The starting design is a 66-residue minibinder, modelled against a restriction endonuclease from Phyllobacteriaceae (possibly a single domain of the enzyme). It lays its second and fourth helices against a helix near the target's N-terminus and the neighbouring loops.

Target sequence: MCIQTLRRAAALKQNFCCWYCDFQMWERNCEEFARKHNISVGEAKRFQCTAEHLIARRDGGTDIASNIVAACLFCNRTRHRMPSALTHKRYRHRVSRAIRKKKWHPSSIHAALGGVCR

Starting binder: NEDEEEDENETPEEKALRDQTWIILAILVEKAQDQGDQEMFKTLADLAEALGLPRMKRAVERAAQQ

Structure prediction before any mutation:
């Protein structure tokens, strides 16, 4: 199964909202997303839909539907910069707390896109 | 999504079928989006409703707005 197909299935199941931050994501047109939400193209790049392994391959994770979620580019990249001990569950919880405090994304993004998913 | 009523008493076989159904749906939705085929979106939504799959129906409807 192609990883892109698994990512799309996850995104469809998630109503195109990021697994970690629950903000809307785009798949095809960054500029259209930026215009729709009245944010810059640079800001919109954060929300590119990407494939995320919940359990990494070297930790025994496989390319199966239960291990692939759709996550925005910012959440995906930020997780990879963190210490390797942070599991997907602990990371999701950290992001959730930061979202509730409106400290995960810049305040303009929280104002423009916050609370519209699901 | 795994936290909803679908997880209660779900066998591994039922979970695998549900996962494959989402994959098939995603493939068909992508084709409909690439072709601008709005009748296909309606057909997929009607099929999901007939099969008693309201979450899949909503997912198709949202995808049609993309």
């Amino acid at each position: 199964m192609c990883i892109q197909t698994l990512r799309r299935a996850a995104a469809l199941k998630q109503n195109f909202c990021c697994w970690y931050c629950d903000f809307q994501m785009w798949e095809r047109n960054c500029e259209e997303f930026a215009r729709k939400h009245n944010i810059s193209v640079g800001e919109a790049k954060r929300f590119q839909c990407t494939a995320e392994h919940l359990i990494a391959r070297r930790d025994g994770g496989t390319d199966i539907a239960s291990n692939i979620v759709a996550a925005c580019l910012f959440c995906n990249r930020t997780r990879h910069r963190m210490p390797s001990a942070l599991t997907h569950k602990r990371y999701r919880h950290r992001v959730s707390r930061a979202i509730r405090k409106k400290k995960w994304h810049p305040s303009s993004i929280h104002a423009a896109l916050g609370g519209v998913c699901r | 999504n795994e936290d909803e009523e679908e997880d209660e008493n779900e066998t591994p076989e039922e979970k695998a079928l549900r996962d494959q159904t989402w994959i098939i749906l995603a493939i068909l939705v992508e084709k409909a989006q690439d072709q601008g085929d709005q009748e296909m979106f309606k057909t997929l939504a009607d099929l999901a409703e007939a099969l008693g799959l309201p979450r899949m129906k909503r997912a198709v409807e949202r995808a049609a707005q993309q």

Helix 2 of the binder supplies most of the interface. Its W22, I23, L25, A26, I27 and V29 cover a strip of the target formed by M1, T5, L6, R8, A9, L12 and K13. Further along, binder E30 and D34 form salt bridges with target R8 and R28, and binder Q33 hydrogen-bonds to R8. From helix 4, A59 meets target L12 and R62 meets target N15, while the binder's terminal Q66 rests on target F16.

All structures and binding effects here, however plausible, are computed and not measured. Each step makes one or more mutations in the parent, the best design so far, and compares the result with it.

The first step, R55H in helix 4, is predicted to be tolerated. The arginine only grazes target K13, whereas the histidine lies against that lysine and hydrogen-bonds to its backbone. A hydrogen bond at an exposed edge must compete with water, which may be why the closer contact brings no clear benefit. The starting design remains the parent.

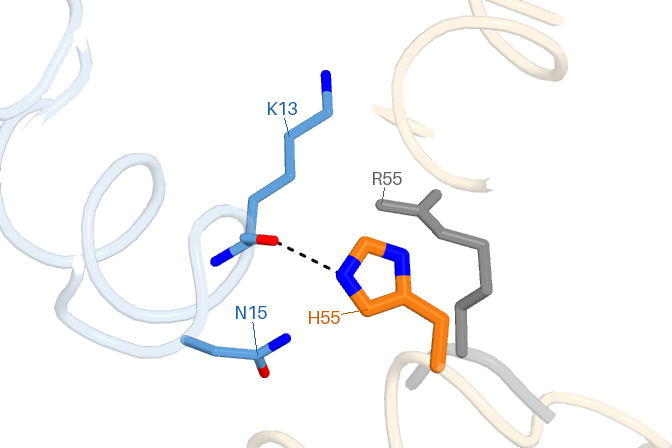
R55H near target K13 and N15, with the old side chain in gray, the new one in orange and target residues in blue. Each close-up shows one of several predicted models, with close polar atoms joined by dashes; the text goes by what most predictions agree on, which may be fewer bonds.

With R18K in helix 2, predicted binding is essentially unchanged. Binder R18 holds its positive charge close to that of target K13, while the lysine makes no lasting contact with the target. Relieving a like-charge pairing sounds useful, but this one seems to cost little, perhaps because water screens it. R18 stays.

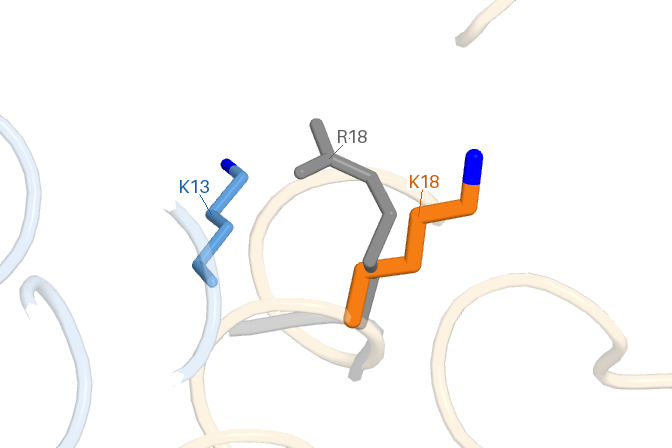
R18K beside target K13.

The next step combines E4D, D19T, E30D and D34G, and gives a poorer predicted binder. Binder position 4 is off the interface, and T19 loosens the contact that D19 makes with target A65. The shorter acid at position 30 keeps its salt bridge to target R8 and also engages R28, but G34 gives up its own bridge to R28. That loss, along with glycine's low helix propensity, is a plausible cause, although the four mutations cannot be separated. None is kept.

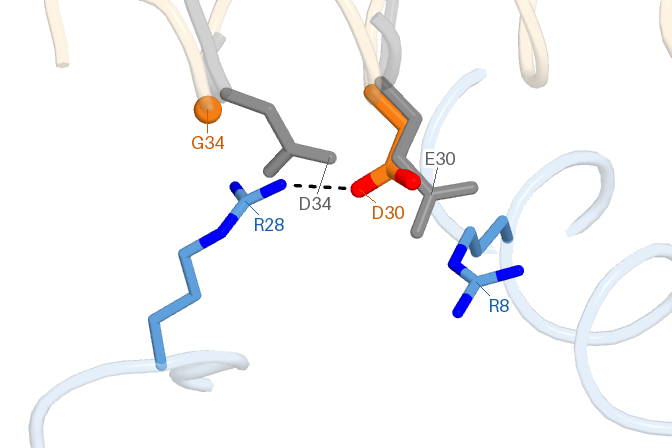
E30D and D34G with target R8 and R28.

L25A, in helix 2, leaves predicted affinity about where it was. The binder's leucine sits against target L12, which the alanine hardly reaches, and elsewhere binder R62 gains a hydrogen bond to the backbone of target R118. The large side chain appears dispensable, possibly because binder W22 and V29 also cover L12. The parent does not change.

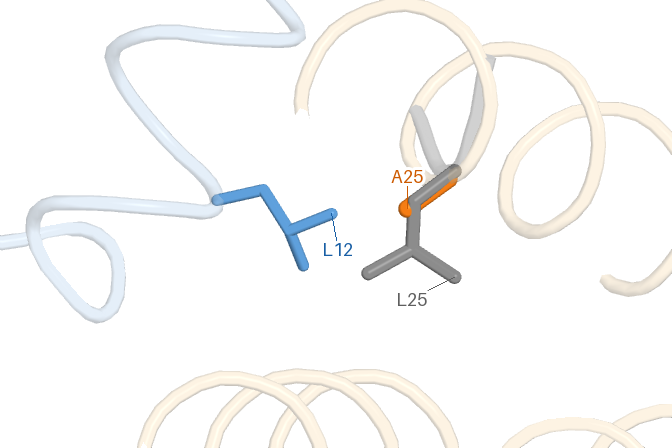
L25A next to target L12.

A59G, in helix 4, is predicted to be advantageous. The alanine's methyl group presses on target L12, while the glycine makes only glancing contact with L12, N15 and F16. At the same time, binder R62 comes to lie against target F16. Glycine usually destabilizes a helix, but here removing the methyl may let helix 4 settle more comfortably against the target loop. This variant becomes the parent.

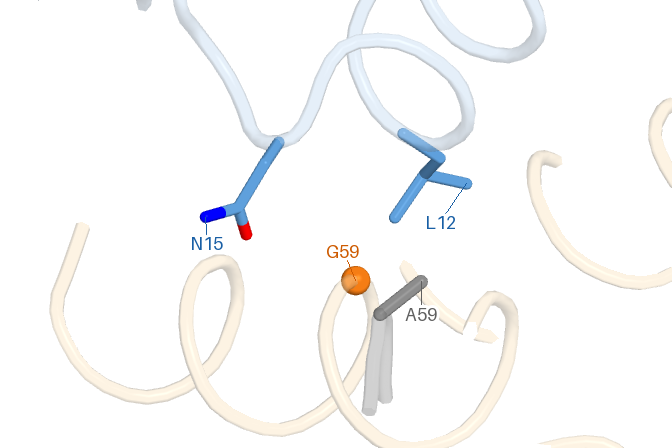
A59G facing target L12 and N15.

When D19E, W22Y and L25A are made together, predicted affinity rises. Binder Y22 covers target L12 and K13 as the tryptophan did, offering an aromatic face to the leucine and to the hydrocarbon stem of the lysine. E19 draws away from target A65, and A25 from L12. Other contacts disappear too: binder I23 with target L6, binder R55 with the K13 backbone, and binder Q66 with F16. The contacts therefore do not explain the gain. L25A was neutral alone in the earlier parent, but no mutation can be singled out here, and all three are carried forward.

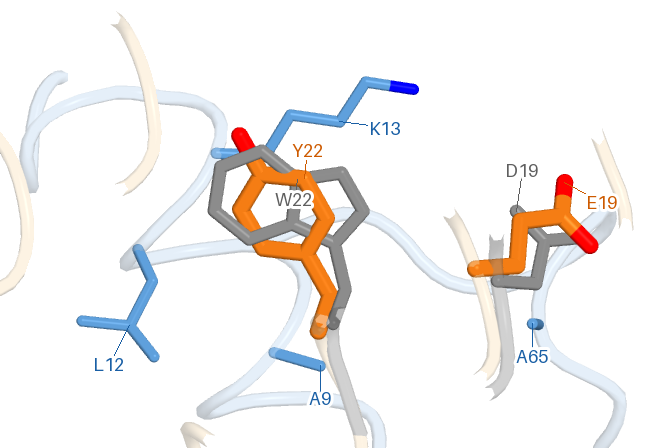
W22Y and D19E with target A9, L12, K13 and A65.

The helix 2 mutations I23L, Q33H and Q35L are, as a group, predicted to be tolerated. Binder L23 touches target M1 just as the isoleucine does. In this parent, Q33 both leans on target R28 and hydrogen-bonds to it, and the histidine keeps the contact without the bond. Position 35 stays clear of the target. The exchanges at the interface are conservative, consistent with the even result, and the parent is retained.

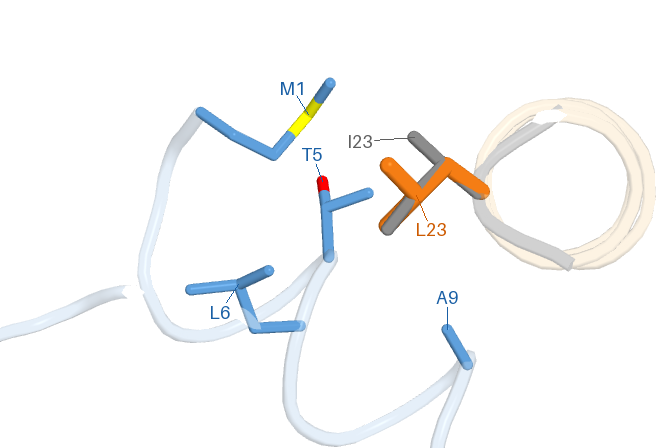
I23L, from the triple mutant, with target M1, T5, L6 and A9.

Made alone, I23L has no appreciable effect on predicted binding. The binder's leucine now reaches target L6 as well as M1. Isoleucine and leucine are equal in size and differ in where they branch, and this hydrophobic patch seems to accept either shape. The mutation is not adopted at this step.

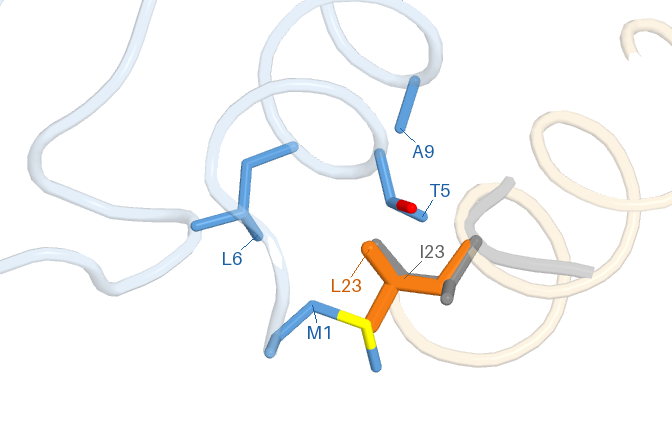
I23L as a single mutation, with target M1, T5, L6 and A9.

A26S, in the middle of helix 2, is predicted to be damaging. Serine occupies the same spot as alanine, against target R8 and A9, though further along the helix binder Q33 no longer leans on target R28. The likely difficulty is that a hydroxyl group enters a close, largely nonpolar contact, where it would shed water without gaining a hydrogen-bond partner. Serine also favors a helix less than alanine does. A26 is kept.

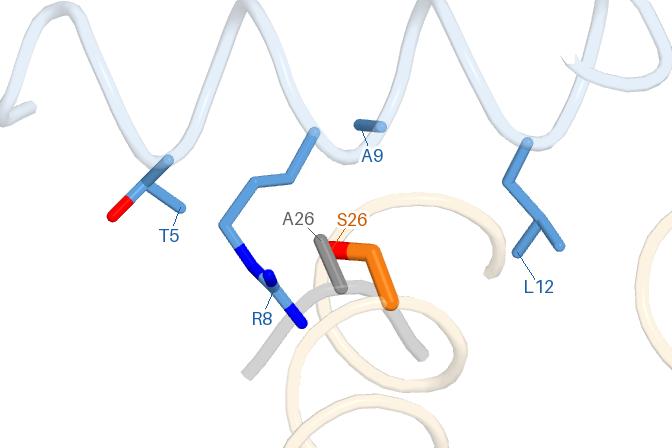
A26S among target T5, R8, A9 and L12.

A variant carrying E5A, E6A, Q33H and R55K is about as likely to bind as the parent, by the model. Binder positions 5 and 6, in helix 1, make no persistent contact with the target. H33 again rests on target R28 without a hydrogen bond, and K55 skims target L12 and K13 as the arginine does. Elsewhere, binder E19 forms a salt bridge with K13, binder R18 moves away from that lysine, and binder Q66 meets target E27. The charges around K13 look better arranged, yet the variant gains nothing overall and is set aside.

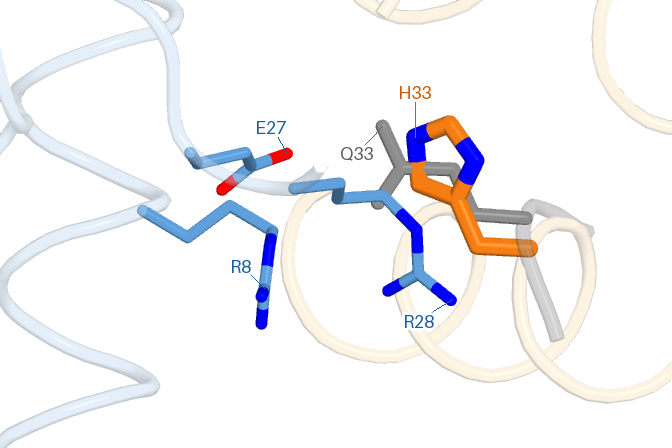
Q33H with target R8, E27 and R28.

With A26V, V29L and Q66D, predicted affinity falls sharply. The model finds no reliable placement for this binder, so only the old contacts can guide us. In the parent, A26 fits against target R8 and A9, V29 against R8 and L12, and Q66 hydrogen-bonds to the backbone of target M25. Enlarging two side chains a turn apart at the centre of the interface could wedge the helices apart. That reading fits the earlier sensitivity of position 26, though Q66D may contribute. The parent stands.

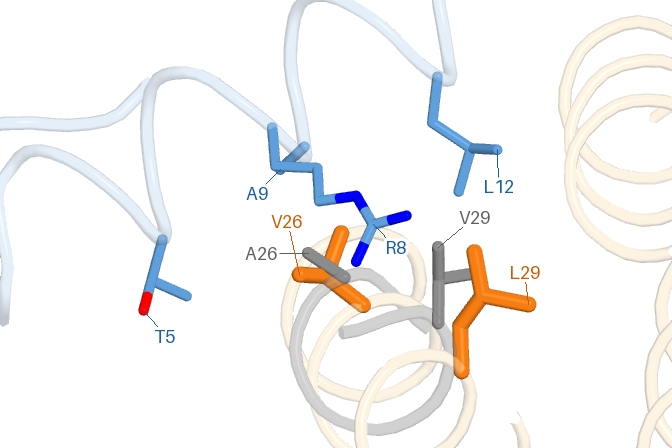
A26V and V29L with target T5, R8, A9 and L12.

The combination of D7E, Q20E, I23L and Q33H is a better predicted binder. L23 contacts target M1 and L6, and H33 lies against target R28, giving up the glutamine's hydrogen bond. Neither binder E7 nor E20 holds a contact with the target. Since I23L alone was neutral, and Q33H has appeared in two neutral variants, the contacts offer no clear explanation. The extra negative charge of E20 might complement this arginine- and lysine-rich target from a distance, or the mutations may help only together. All four pass into the new parent.

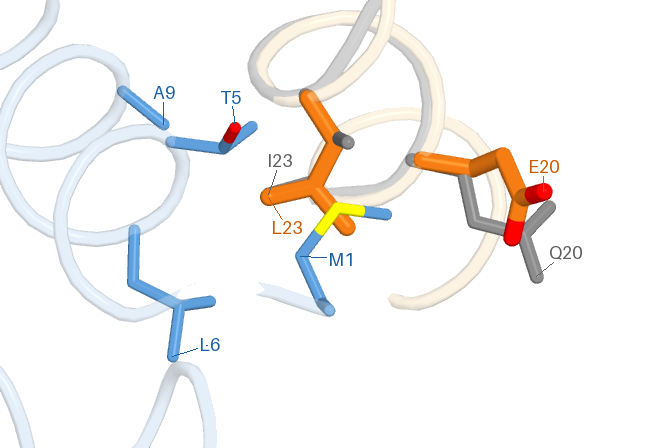
I23L and Q20E with target M1, T5, L6 and A9.

Changing helix 4 with R58N, V60F, A63D and Q65L makes predicted binding much weaker. In the parent, binder A63 sits against target F16, while R58, V60 and Q65 lightly brush target N15, L12 and E32, respectively. None of the replacements keeps a contact, and the binder shifts on the target. Binder E19 pairs with target K13 as R18 moves off it, but V29 loses target L12 and E30 no longer lies along R8. An aspartate is ill suited to the face of a phenyl ring, and a bulky F60 may disturb helix packing; either could promote the shift. The variant is discarded.

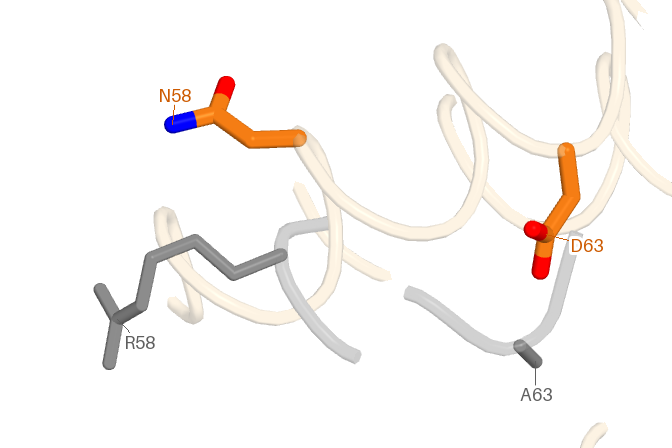
A63D and R58N, with the old binder laid onto the new pose and no target residue near enough to be drawn.

D34P, in helix 2, makes the design less likely to bind, by the model. The binder's aspartate forms a salt bridge with target R28, which the proline scarcely touches. A hydrogen bond gained between binder Q66 and the backbone of target M25 evidently does not compensate. Proline both removes the charge and lacks the amide hydrogen that a helix needs. The earlier variant containing D34G also lost this bridge and fared worse, suggesting that the acid matters, although both replacements disfavor helices too. D34 is retained.

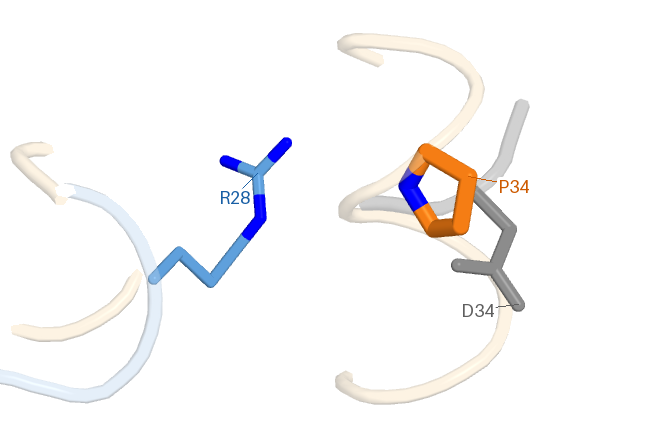
D34P opposite target R28.

Predicted affinity falls with R62H in helix 4. The binder's arginine stretches along target N15 and F16 and donates a hydrogen bond to the N15 backbone. Histidine keeps F16 and picks up target Q24, but loses N15 altogether. The shorter ring probably cannot cover the loop and reach its backbone at once, as the long, flexible arginine can. The parent keeps R62.

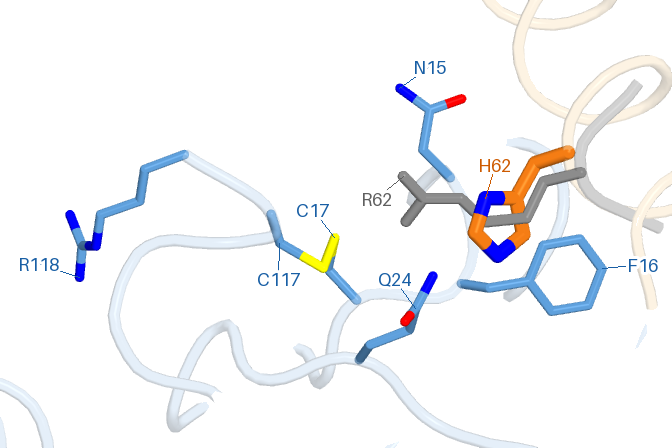
R62H with target N15, F16, C17, Q24, C117 and R118.

Together, Y22F, L23V, E30Q and A63P are predicted to be severely damaging. No dependable bound arrangement emerges, so the new contacts are unknown. Each mutation alters an interface residue of the parent: Y22 on target L12 and K13, L23 on M1 and L6, E30 paired with R8, and A63 on F16. The variant removes a hydroxyl, shortens a hydrophobic side chain, neutralizes a salt-bridging acid and puts proline into helix 4. Several of these could hurt, and their shares cannot be assigned. None is adopted.

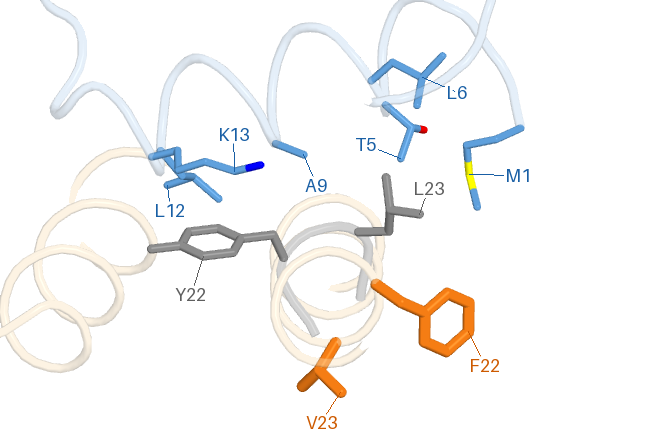
L23V and Y22F, with the variant laid onto the earlier design's pose, beside target M1, T5, L6, A9, L12 and K13.

The best design overall thus carries D7E, D19E, Q20E, W22Y, I23L, L25A, Q33H and A59G. It is a far better predicted binder than the starting design, and the model is confident of its interface.

Final binder: NEDEEEEENETPEEKALREETYLIAAILVEKAHDQGDQEMFKTLADLAEALGLPRMKRGVERAAQQ

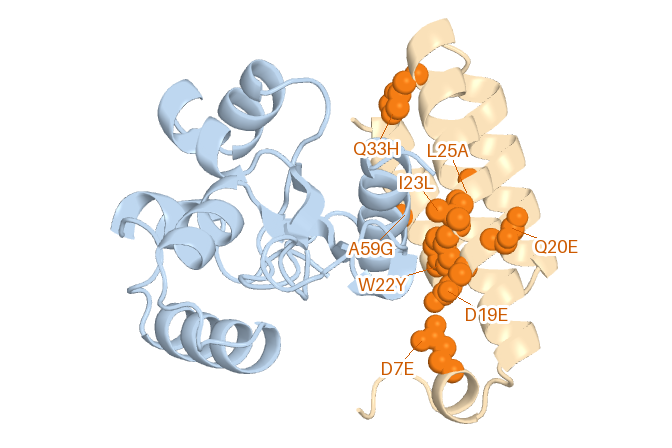
The whole final complex, with the target in pale blue, the binder in pale orange and the side chains that differ from the start as orange spheres.

For this target, the predictions favor a helix that fits closely along the strip from M1 to K13. On the binder, that means an aromatic residue at 22 over target L12 and K13, leucine or isoleucine at 23 near M1, and I27 against T5, a contact that persists but was never varied. At the centre they favor small, nonpolar A26 and V29. Beyond these, the acids E30 and D34 face target R8 and R28, with histidine or glutamine at 33. On helix 4, the predictions favor glycine at 59, arginine at 62 to grip the N15 and F16 loop, and alanine at 63 against F16.

Binder position 25 needs no bulk, and the substitutions tried at 18 and 55 make little predicted difference. The single changes to avoid are serine at 26, proline at 34 and histidine at 62. On the weaker evidence of combined mutations, the predictions also argue against enlarging 26 and 29, removing the charge at 30, or placing aspartate or proline at 63.